Computed design steps for a minibinder against a Pedobacter Zn-ribbon protein

A tryptophan on one of the target's strands, grouped with a phenylalanine, a methionine and a tyrosine, gives this site its character: an aromatic, greasy patch bordered by charged residues. The target is a DUF2116 family Zn-ribbon domain-containing protein from Pedobacter, and the binder is a 93-residue minibinder. Structures and outcomes alike are computed: a variant is called stronger or weaker from how its interface scores in a predicted structure, not from an experiment.

Target sequence: MSQINPENQKKCTFCSKILHGRSDQRFCNDTCRNTYNRHKRTAEKIKEHVNTPEIFRIIKKNYEILKKGRERPLDDNETIFTNTIDIMAQGFNPKFFTSITKDKSGMQWYCVFEMGFSIGDEYIYIKDFPEQGEV
Starting design: QRVEVEVLDERAARRRELLERRGYYYVRVEFRNPDDPDEVGAAVFILPKSDPGDDDDAIIRRAVEAAARFLARRRGRNVTVRFIPANARRRRQ

The predicted pose of the binder on its target:
Amino acid sequence: MSQINPENQKKCTFCSKILHGRSDQRFCNDTCRNTYNRHKRTAEKIKEHVNTPEIFRIIKKNYEILKKGRERPLDDNETIFTNTIDIMAQGFNPKFFTSITKDKSGMQWYCVFEMGFSIGDEYIYIKDFPEQGEV
Amino acid sequence: QRVEVEVLDERAARRRELLERRGYYYVRVEFRNPDDPDEVGAAVFILPKSDPGDDDDAIIRRAVEAAARFLARRRGRNVTVRFIPANARRRRQ
């Protein structure tokens, strides 16, 4: 029995060739089916985000900005105050950091490795948390 | 419930001169809580020079006031600030 249905052209899900078989057929052959399923499994995998190299570069730049102007770690309870507008003008991006911690007073700090920062209206506060830099 | 802030400016004044030649000023403000002898610390200001004509006493006073506000927010209490002008510190030497 000739099956002609020009208004309802069934096509292979992978290669788009017209299918001439059963009405529930989705692929020309096993090769097309296997290739489609392989691509689908690959597309469903979680991949490295496209911005990963840029984000690491931003984190490194943030660290260098927080480090600028000092040669040694801060003493315990020593806090650097620096101008918020000035540090932002250097390109500091507070969206990206490596960890979060709280000090003894309960104040929250965002850390780029061991260097914690907290942003106020006039000043950015910088304090060292050595444990936050350990692996 | 008071935290006293003392400015120990001999070391800070020396470092301020070095940073000011590079376009920054440096102030170290040490603080201690008279009700808790273990609560001590320092606020270190490294700031770009903003205004020509500012004198050292005004710069130190602003730094001490900023440190006091920072401490008050963190401790939920009043902070008593004692400002020691730079010329008064020279006399104590």
């Amino acid at each position: 029995m000739s099956q002609i249905n020009p208004e309802n052209q069934k096509k292979c899900t992978f290669c788009s060739k017209i299918l001439h078989g059963r009405s529930d057929q989705r692929f020309c052959n096993d090769t097309c089916r296997n290739t489609y399923n392989r691509h689908k499994r690959t597309a469903e995998k979680i991949k490295e985000h496209v911005n990963t190299p840029e984000i690491f570069r931003i984190i490194k730049k943030n660290y260098e900005i927080l480090k600028k102007g000092r040669e040694r770690p801060l003493d315990d309870n020593e806090t650097i105050f620096t101008n918020t507008i000035d540090i932002m003008a250097q390109g500091f991006n507070p969206k990206f950091f490596t960890s979060i911690t709280k000090d003894k007073s309960g104040m929250q700090w965002y850390c780029v490795f061991e260097m914690g920062f907290s942003i106020g209206d006039e000043y950015i506060y910088i304090k060292d948390f050595p444990e936050q830099g350990e692996v | 419930q008071r935290v006293e802030v003392e400015v120990l400016d001999e070391r800070a004044a020396r470092r301020r001169e070095l940073l000011e030649r590079r376009g920054y000023y440096y102030v170290r403000v040490e603080f201690r809580n008279p009700d808790d002898p273990d609560e001590v610390g320092a606020a270190v200001f490294i700031l770009p020079k903003s205004d020509p004509g500012d004198d050292d006493d005004a710069i130190i006073r602003r730094a001490v006031e900023a440190a006091a506000r920072f401490l008050a927010r963190r401790r939920g209490r009043n902070v008593t600030v004692r400002f020691i002008p730079a010329n008064a510190r020279r006399r104590r030497q």

The tryptophan is Trp109, and its neighbors in the patch are Phe81, Met107 and Tyr125. In the starting model, the binder's Phe70, on helix 2, packs against all four. Binder strand 2 pairs with the target strand running from Glu78 to Thr82, through backbone hydrogen bonds from Ala42, Val44 and Ile46. Arginines on the binder face target acids such as Glu78, Asp103 and Glu122. Each step below is compared with the incumbent, the best design so far.

1. Step 1 makes three substitutions in the starting design: A43Y and I46Y on strand 2, and R74H on helix 2. Predicted binding is weaker, so the starting design remains the incumbent. Ala43 packs on target Phe81, Ile46 pairs with the strand at Phe81 and Thr82, and Arg74 forms a salt bridge with Asp103. The model places none of the three new side chains reliably. Tyrosine is far bulkier than alanine, which may be part of the trouble at 43, but the three effects can't be separated.

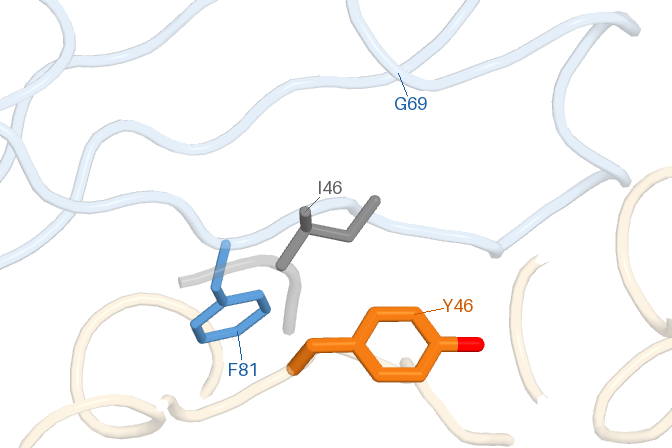
I46Y laid onto the starting design's pose, with the old side chain gray, the new one orange, and target Gly69 and Phe81 blue. Throughout, dashed lines are the polar contacts of just the one model drawn; the description keeps to bonds found in a majority of the models.

2. Step 2 tests R28K, on strand 1. Predicted binding is about unchanged, and the incumbent stays. Arg28 forms a salt bridge with target Glu78, and Lys28 forms the same one. Both side chains are positively charged, which probably explains the even result.

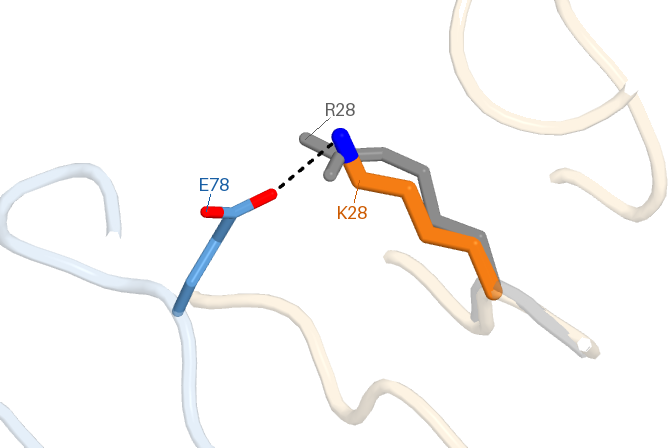
R28K beside target Glu78.

3. Step 3 pairs R15V, on helix 1, with R74F, on helix 2. The prediction comes out level with the incumbent, which is kept. Arg15 sits near target Arg72, a like-charge contact, and Val15 has no lasting contact. Phe74 gives up the salt bridge with Asp103 and packs on Ser105 instead. The contacts leave open whether two effects cancel or neither matters much.

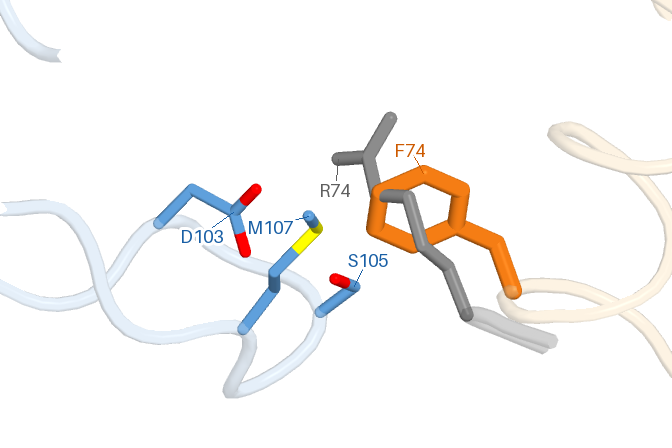
R74F near target Asp103, Ser105 and Met107.

4. Step 4 reverses a charge with R74E alone. Again there is little change in predicted binding, and the incumbent holds. Arg74's salt bridge with target Asp103 is gone, and Glu74 now lies near that acid as a like charge. In return it forms a salt bridge with Lys127, while its backbone hydrogen-bonds to Ser105. Swapping one salt bridge for another may be why the balance hardly moves.

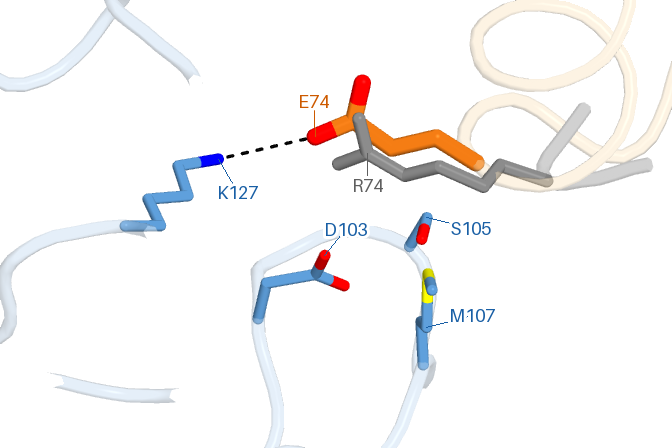
R74E among target Asp103, Ser105, Met107 and Lys127.

5. Step 5 is F70T, in the middle of helix 2's contact with the aromatic patch. Predicted binding is weaker, and the incumbent is kept. Phe70 packs on target Phe81, Met107, Trp109 and Tyr125; the model gives no dependable position for Thr70. Threonine is smaller, more polar and not aromatic, so it is likely a poor substitute here. With a single substitution, the loss belongs to this position.

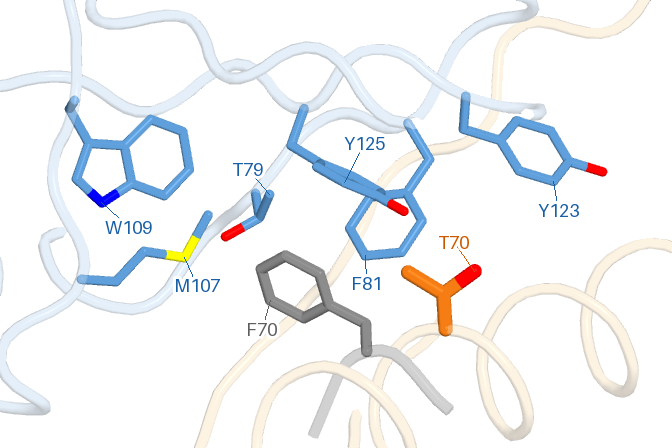
F70T facing target Thr79, Phe81, Met107, Trp109, Tyr123 and Tyr125.

6. Step 6 returns to helix 1 with R15M. Predicted binding stays about the same, and so does the incumbent. Arg15's like-charge contact with target Arg72 gives way to Met15 packing on Gly69, Arg70 and Glu71. That looks like an improvement on paper, and the contacts don't show why it brings no gain.

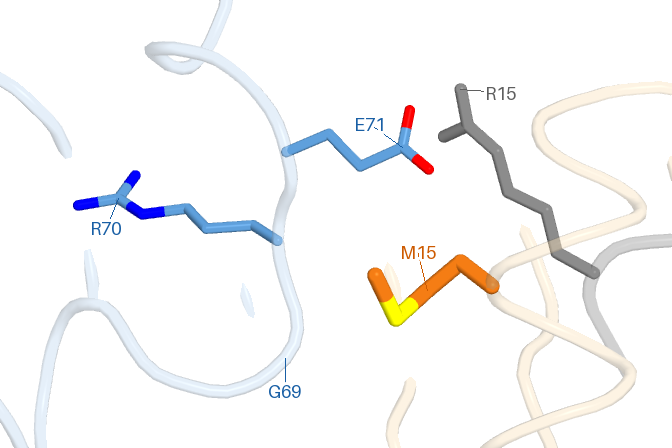
R15M near target Gly69, Arg70 and Glu71, with the old binder laid onto the new pose.

7. Step 7 places an arginine on strand 1 with Y25R. Predicted binding is stronger, and this variant becomes the incumbent. Neither Tyr25 nor Arg25 keeps a steady contact with the target, so the interface offers no explanation.

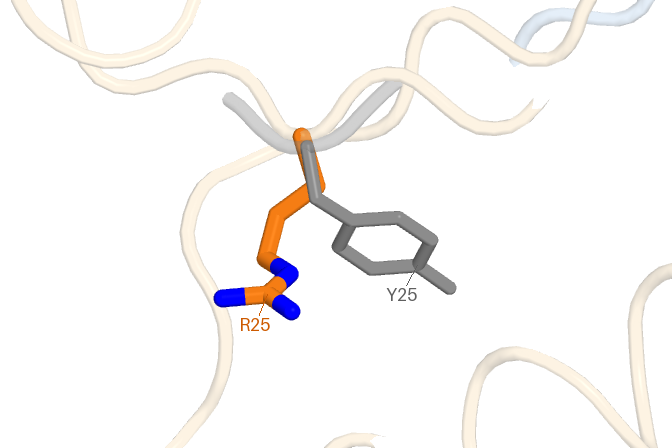
Y25R, with no target residue close enough to be drawn.

8. Step 8 changes three strand 2 residues in the new incumbent: A43L, I46L and L47E. The result is weaker predicted binding, and Y25R alone is carried forward. Ala43 packs on target Phe81, Ile46 on Ile80, and Leu47 on Tyr123. None of the replacements is placed with confidence. Glu47 puts a charge where a greasy side chain met an aromatic ring, a plausible cost, though this combination can't assign blame.

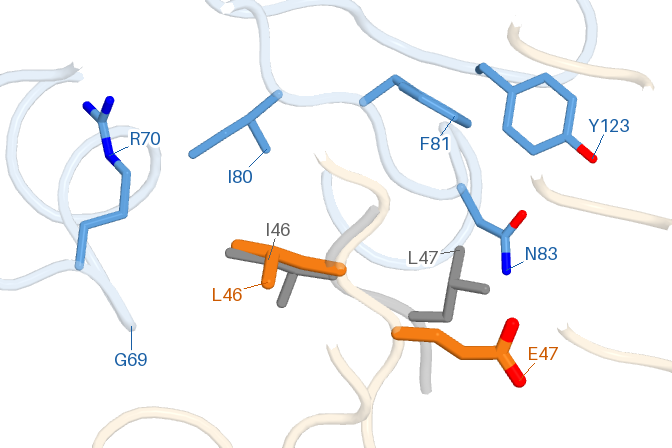
I46L and L47E near target Gly69, Arg70, Ile80, Phe81, Asn83 and Tyr123.

9. Step 9 isolates I46L. Predicted binding is weaker with this one substitution, and the incumbent stays. Leu46 keeps every contact Ile46 had: packing on target Ile80 and backbone hydrogen bonds with Phe81 and Thr82. The visible difference is next door, where Leu47 no longer packs on Tyr123. That is a clue rather than an explanation.

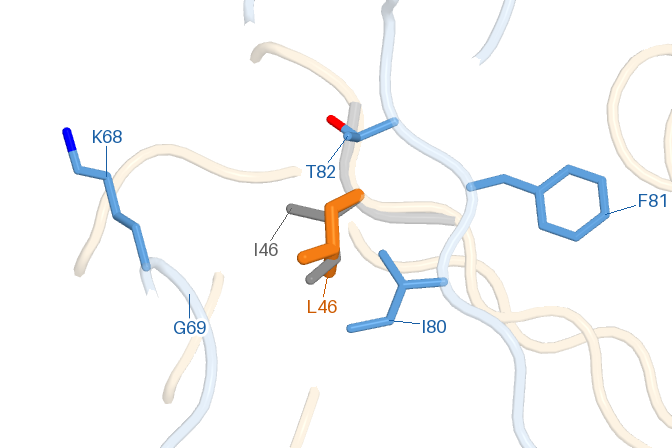
I46L beside target Lys68, Gly69, Ile80, Phe81 and Thr82.

10. Step 10 combines L18R on helix 1 with F70L and R74V on helix 2. Predicted binding is much weaker, and the incumbent is unchanged. Leu18 only grazes target Glu71, whereas Phe70 fills the aromatic patch and Arg74 holds Asp103. The model settles none of the new side chains. Leucine is greasy but lacks phenylalanine's ring, which may hurt at 70; the shares of the other two remain unknown.

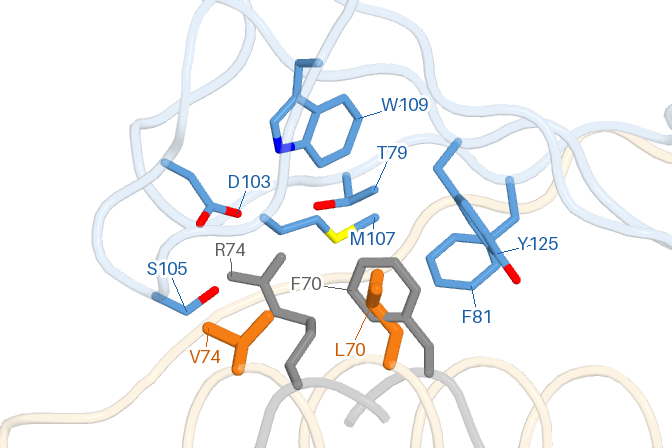
F70L and R74V near target Thr79, Phe81, Asp103, Ser105, Met107, Trp109 and Tyr125.

11. Step 11 tries I46R by itself. Predicted binding falls a long way, leaving the incumbent in place. Ile46 packs on target Ile80 and its backbone pairs with Phe81 and Thr82. Arg46 has no trustworthy position in the model, so its contacts can't say what fails. The result applies to arginine in this particular background.

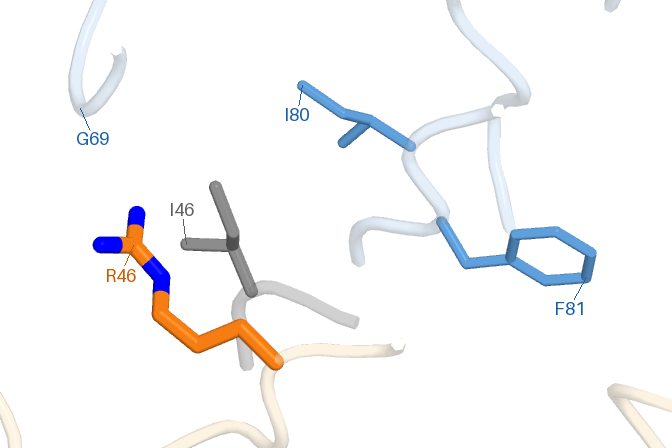
I46R laid onto the earlier design's pose, near target Gly69, Ile80 and Phe81.

12. Step 12 introduces A12D on helix 1. Predicted binding is stronger, and the incumbent now carries Y25R and A12D. Ala12 has no steady contact, while Asp12 comes near target Glu78, a like charge that should not help directly. Leu18 gains packing on Glu71, and Leu47 loses Tyr123, the same loss seen with I46L. That contact alone therefore doesn't decide the outcome, and the gain isn't clearly explained.

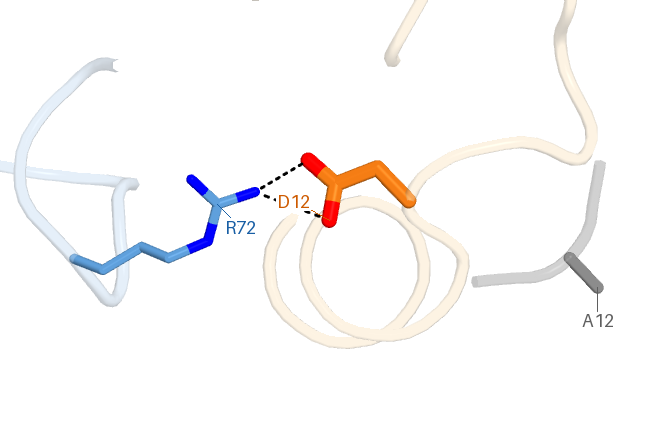
A12D near target Arg72, with the old binder laid onto the new pose.

13. Step 13 adds two lysines, A43K on strand 2 and A67K on helix 2. Predicted binding is much weaker, and the incumbent stands. Ala43 packs on target Phe81, and Ala67 makes light contact with the same ring. Neither lysine is reliably placed. Long, charged side chains probably suit this greasy spot poorly, but the two substitutions are not separated.

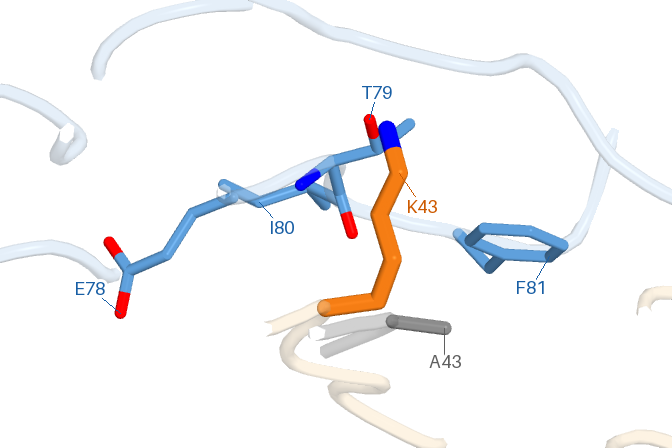
A43K laid onto the earlier design's pose, near target Glu78, Thr79, Ile80 and Phe81.

14. Step 14 brings together V44I, I46R and R74E. Predicted binding is stronger, and all three join the incumbent. Ile44 keeps Val44's backbone pairing with target Thr79 and Phe81 and its packing on Ile80, and adds packing on Glu78. Arg46 trades Ile80 for Thr82, and its side chain hydrogen-bonds to the backbone of Ile65, Leu66 and Lys68. Glu74 exchanges Asp103 for a salt bridge with Lys127. Elsewhere, Leu18 reaches Gly69 and Arg70, and Tyr24 hydrogen-bonds to Gln90. Arginine's long, polar side chain may suit those backbone groups. I46R failed alone in step 11, but A12D has also arrived since, so what rescues it is unresolved.

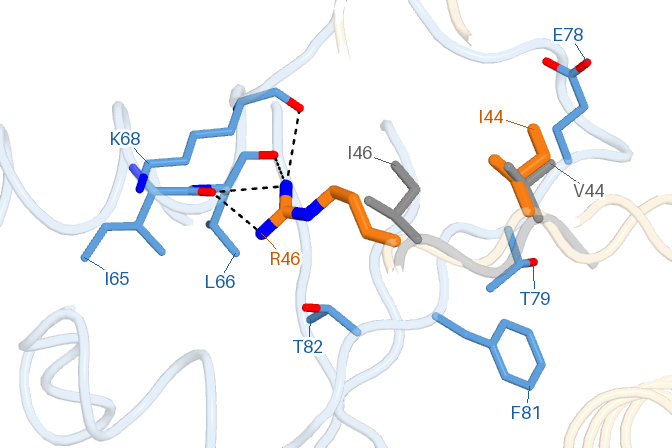
V44I and I46R among target Ile65, Leu66, Lys68, Glu78, Thr79, Phe81 and Thr82.

15. Step 15 applies L18A on helix 1, A43L on strand 2 and P52S in a loop. Predicted binding is weaker, so the incumbent is retained. Ala18 still touches target Gly69 and Glu71 but loses Arg70, as its smaller size might suggest. Leu43 still packs on Phe81, and residue 52 has no steady contact before or after. Arg14's salt bridge with Glu71 and Phe70's packing on Thr79 and Trp109 also disappear. No single substitution can be held responsible.

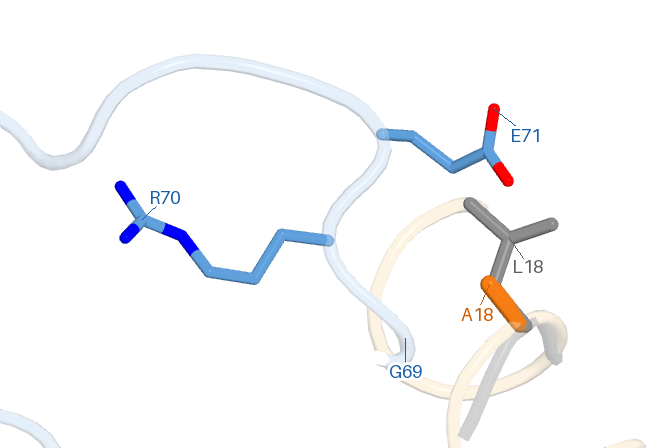
L18A near target Gly69, Arg70 and Glu71.

16. Step 16 puts in two serines, D9S in a loop and A42S on strand 2. Predicted binding is stronger, and both serines enter the incumbent. Ser42 keeps Ala42's backbone hydrogen bonds with target Asn77 and Thr79 and adds packing on Glu78. Residue 9 has no steady contact either way. The extra packing may help, but D9S was not tested apart from it.

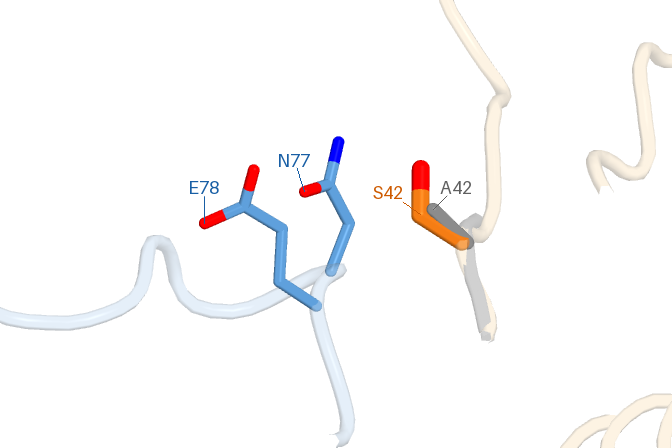
A42S beside target Asn77 and Glu78.

17. Step 17 alters three residues that arrived in step 14: I44T, R46Q and E74Y. Predicted binding is much weaker, and the incumbent remains. At stake are Ile44's packing on target Glu78 and Ile80, Arg46's hydrogen bonds to the backbone of Ile65, Leu66 and Lys68, and Glu74's salt bridge with Lys127. The model places none of the replacements dependably. Tyrosine has no charge to pair with Lys127, one likely cost among several.

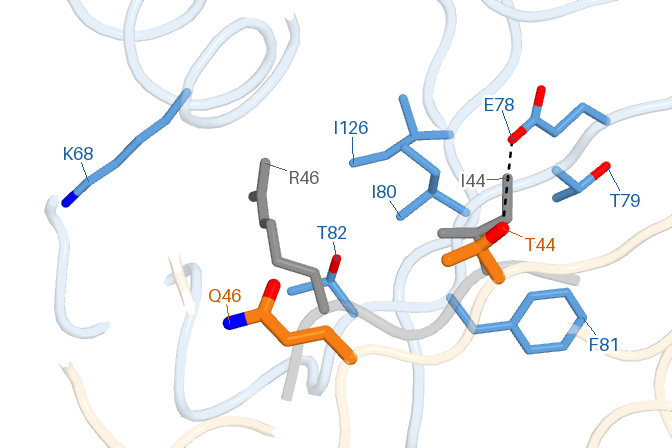
I44T and R46Q near target Lys68, Glu78, Thr79, Ile80, Phe81, Thr82 and Ile126.

18. Step 18 joins R14A on helix 1 to E74Y on helix 2. Predicted binding drops sharply, and the incumbent is kept. Arg14's salt bridge with target Glu71 vanishes, as does Glu74's with Lys127; Ala14 touches nothing steadily, and Tyr74 only skims Asp103 and Ser105. Arg11 also loses its hydrogen bond to the backbone of Pro73. Two lost charge pairs offer a reasonable explanation, without showing which matters more.

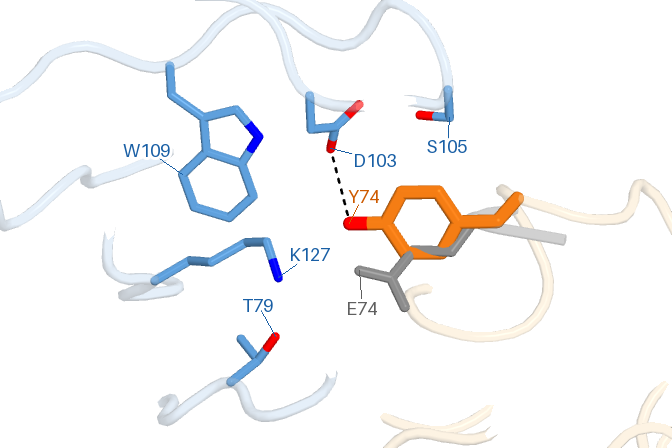
E74Y near target Thr79, Asp103, Ser105, Trp109 and Lys127.

19. Step 19 substitutes L19F on helix 1 and Y24D on strand 1. Predicted binding is much weaker, and the incumbent is unchanged. Leu19 packs on target Gly69, while Tyr24 packs on Lys68 and hydrogen-bonds to Gln90. Neither new side chain has a reliable position. Aspartate lacks tyrosine's size and ring, which may cost the packing on Lys68, but the two substitutions are not separated.

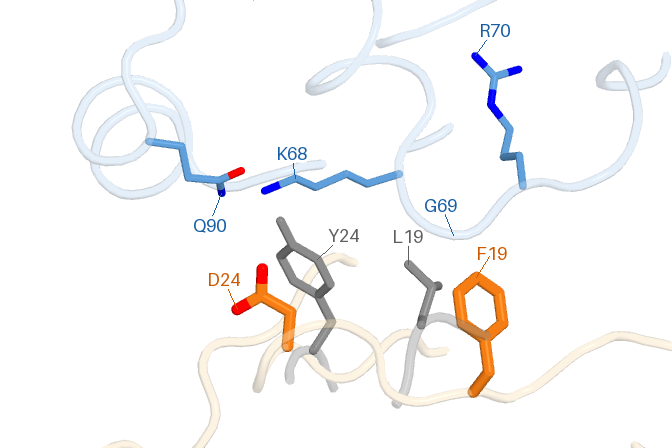
L19F and Y24D laid onto the earlier design's pose, near target Lys68, Gly69, Arg70 and Gln90.

The best design overall is the one reached in step 16, carrying D9S, A12D, Y25R, A42S, V44I, I46R and R74E. Its predicted binding is far stronger than that of the starting design.

Best design: QRVEVEVLSERDARRRELLERRGYRYVRVEFRNPDDPDEVGSAIFRLPKSDPGDDDDAIIRRAVEAAARFLARERGRNVTVRFIPANARRRRQ

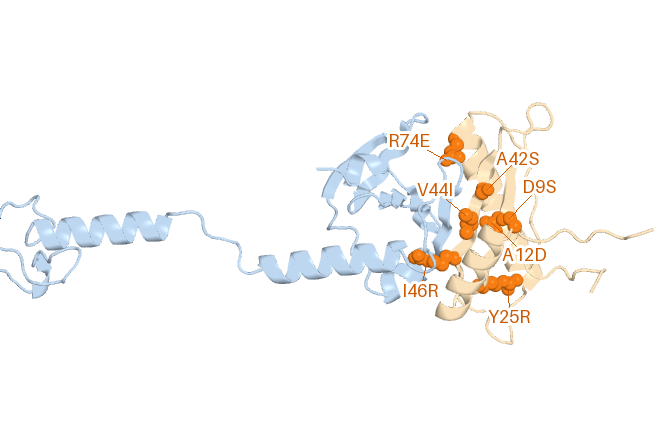
The whole final complex, with the target pale blue, the binder pale orange, and the side chains that differ from the start shown as orange spheres.

What this target wants from a binder, as far as the predictions go, starts with an aromatic side chain for the patch around Trp109. Phe70 fills it; threonine alone weakens predicted binding, and leucine appears only in a losing combination.

Next comes a strand to pair with Asn77 through Thr82. The predictions favor a small residue at 43, since tyrosine, leucine and lysine all appear in weaker variants, though never alone. At 44, isoleucine belongs to a winning set and threonine to a losing one. Position 46 depends on context: arginine fails in an early background but belongs to the best design, where it reaches the backbone of Ile65, Leu66 and Lys68.

Around the rim, the predictions favor charges that match the target's. In the best model, Arg11 and Arg15 pair with Glu78, Arg14 with Glu71, Arg62 with Glu122, and Glu74 with Lys127. Position 74 tolerates glutamate alone, and phenylalanine alongside R15V, but tyrosine there accompanies two large losses. On helix 1 and strand 1, Leu18, Leu19 and Tyr24 look worth keeping, though they were changed only in combinations.

Best avoided are a small polar residue at 70, bulk or charge at 43, and the loss of several rim charges together. Y25R and A12D are a reminder that a predicted gain can come without a contact to explain it.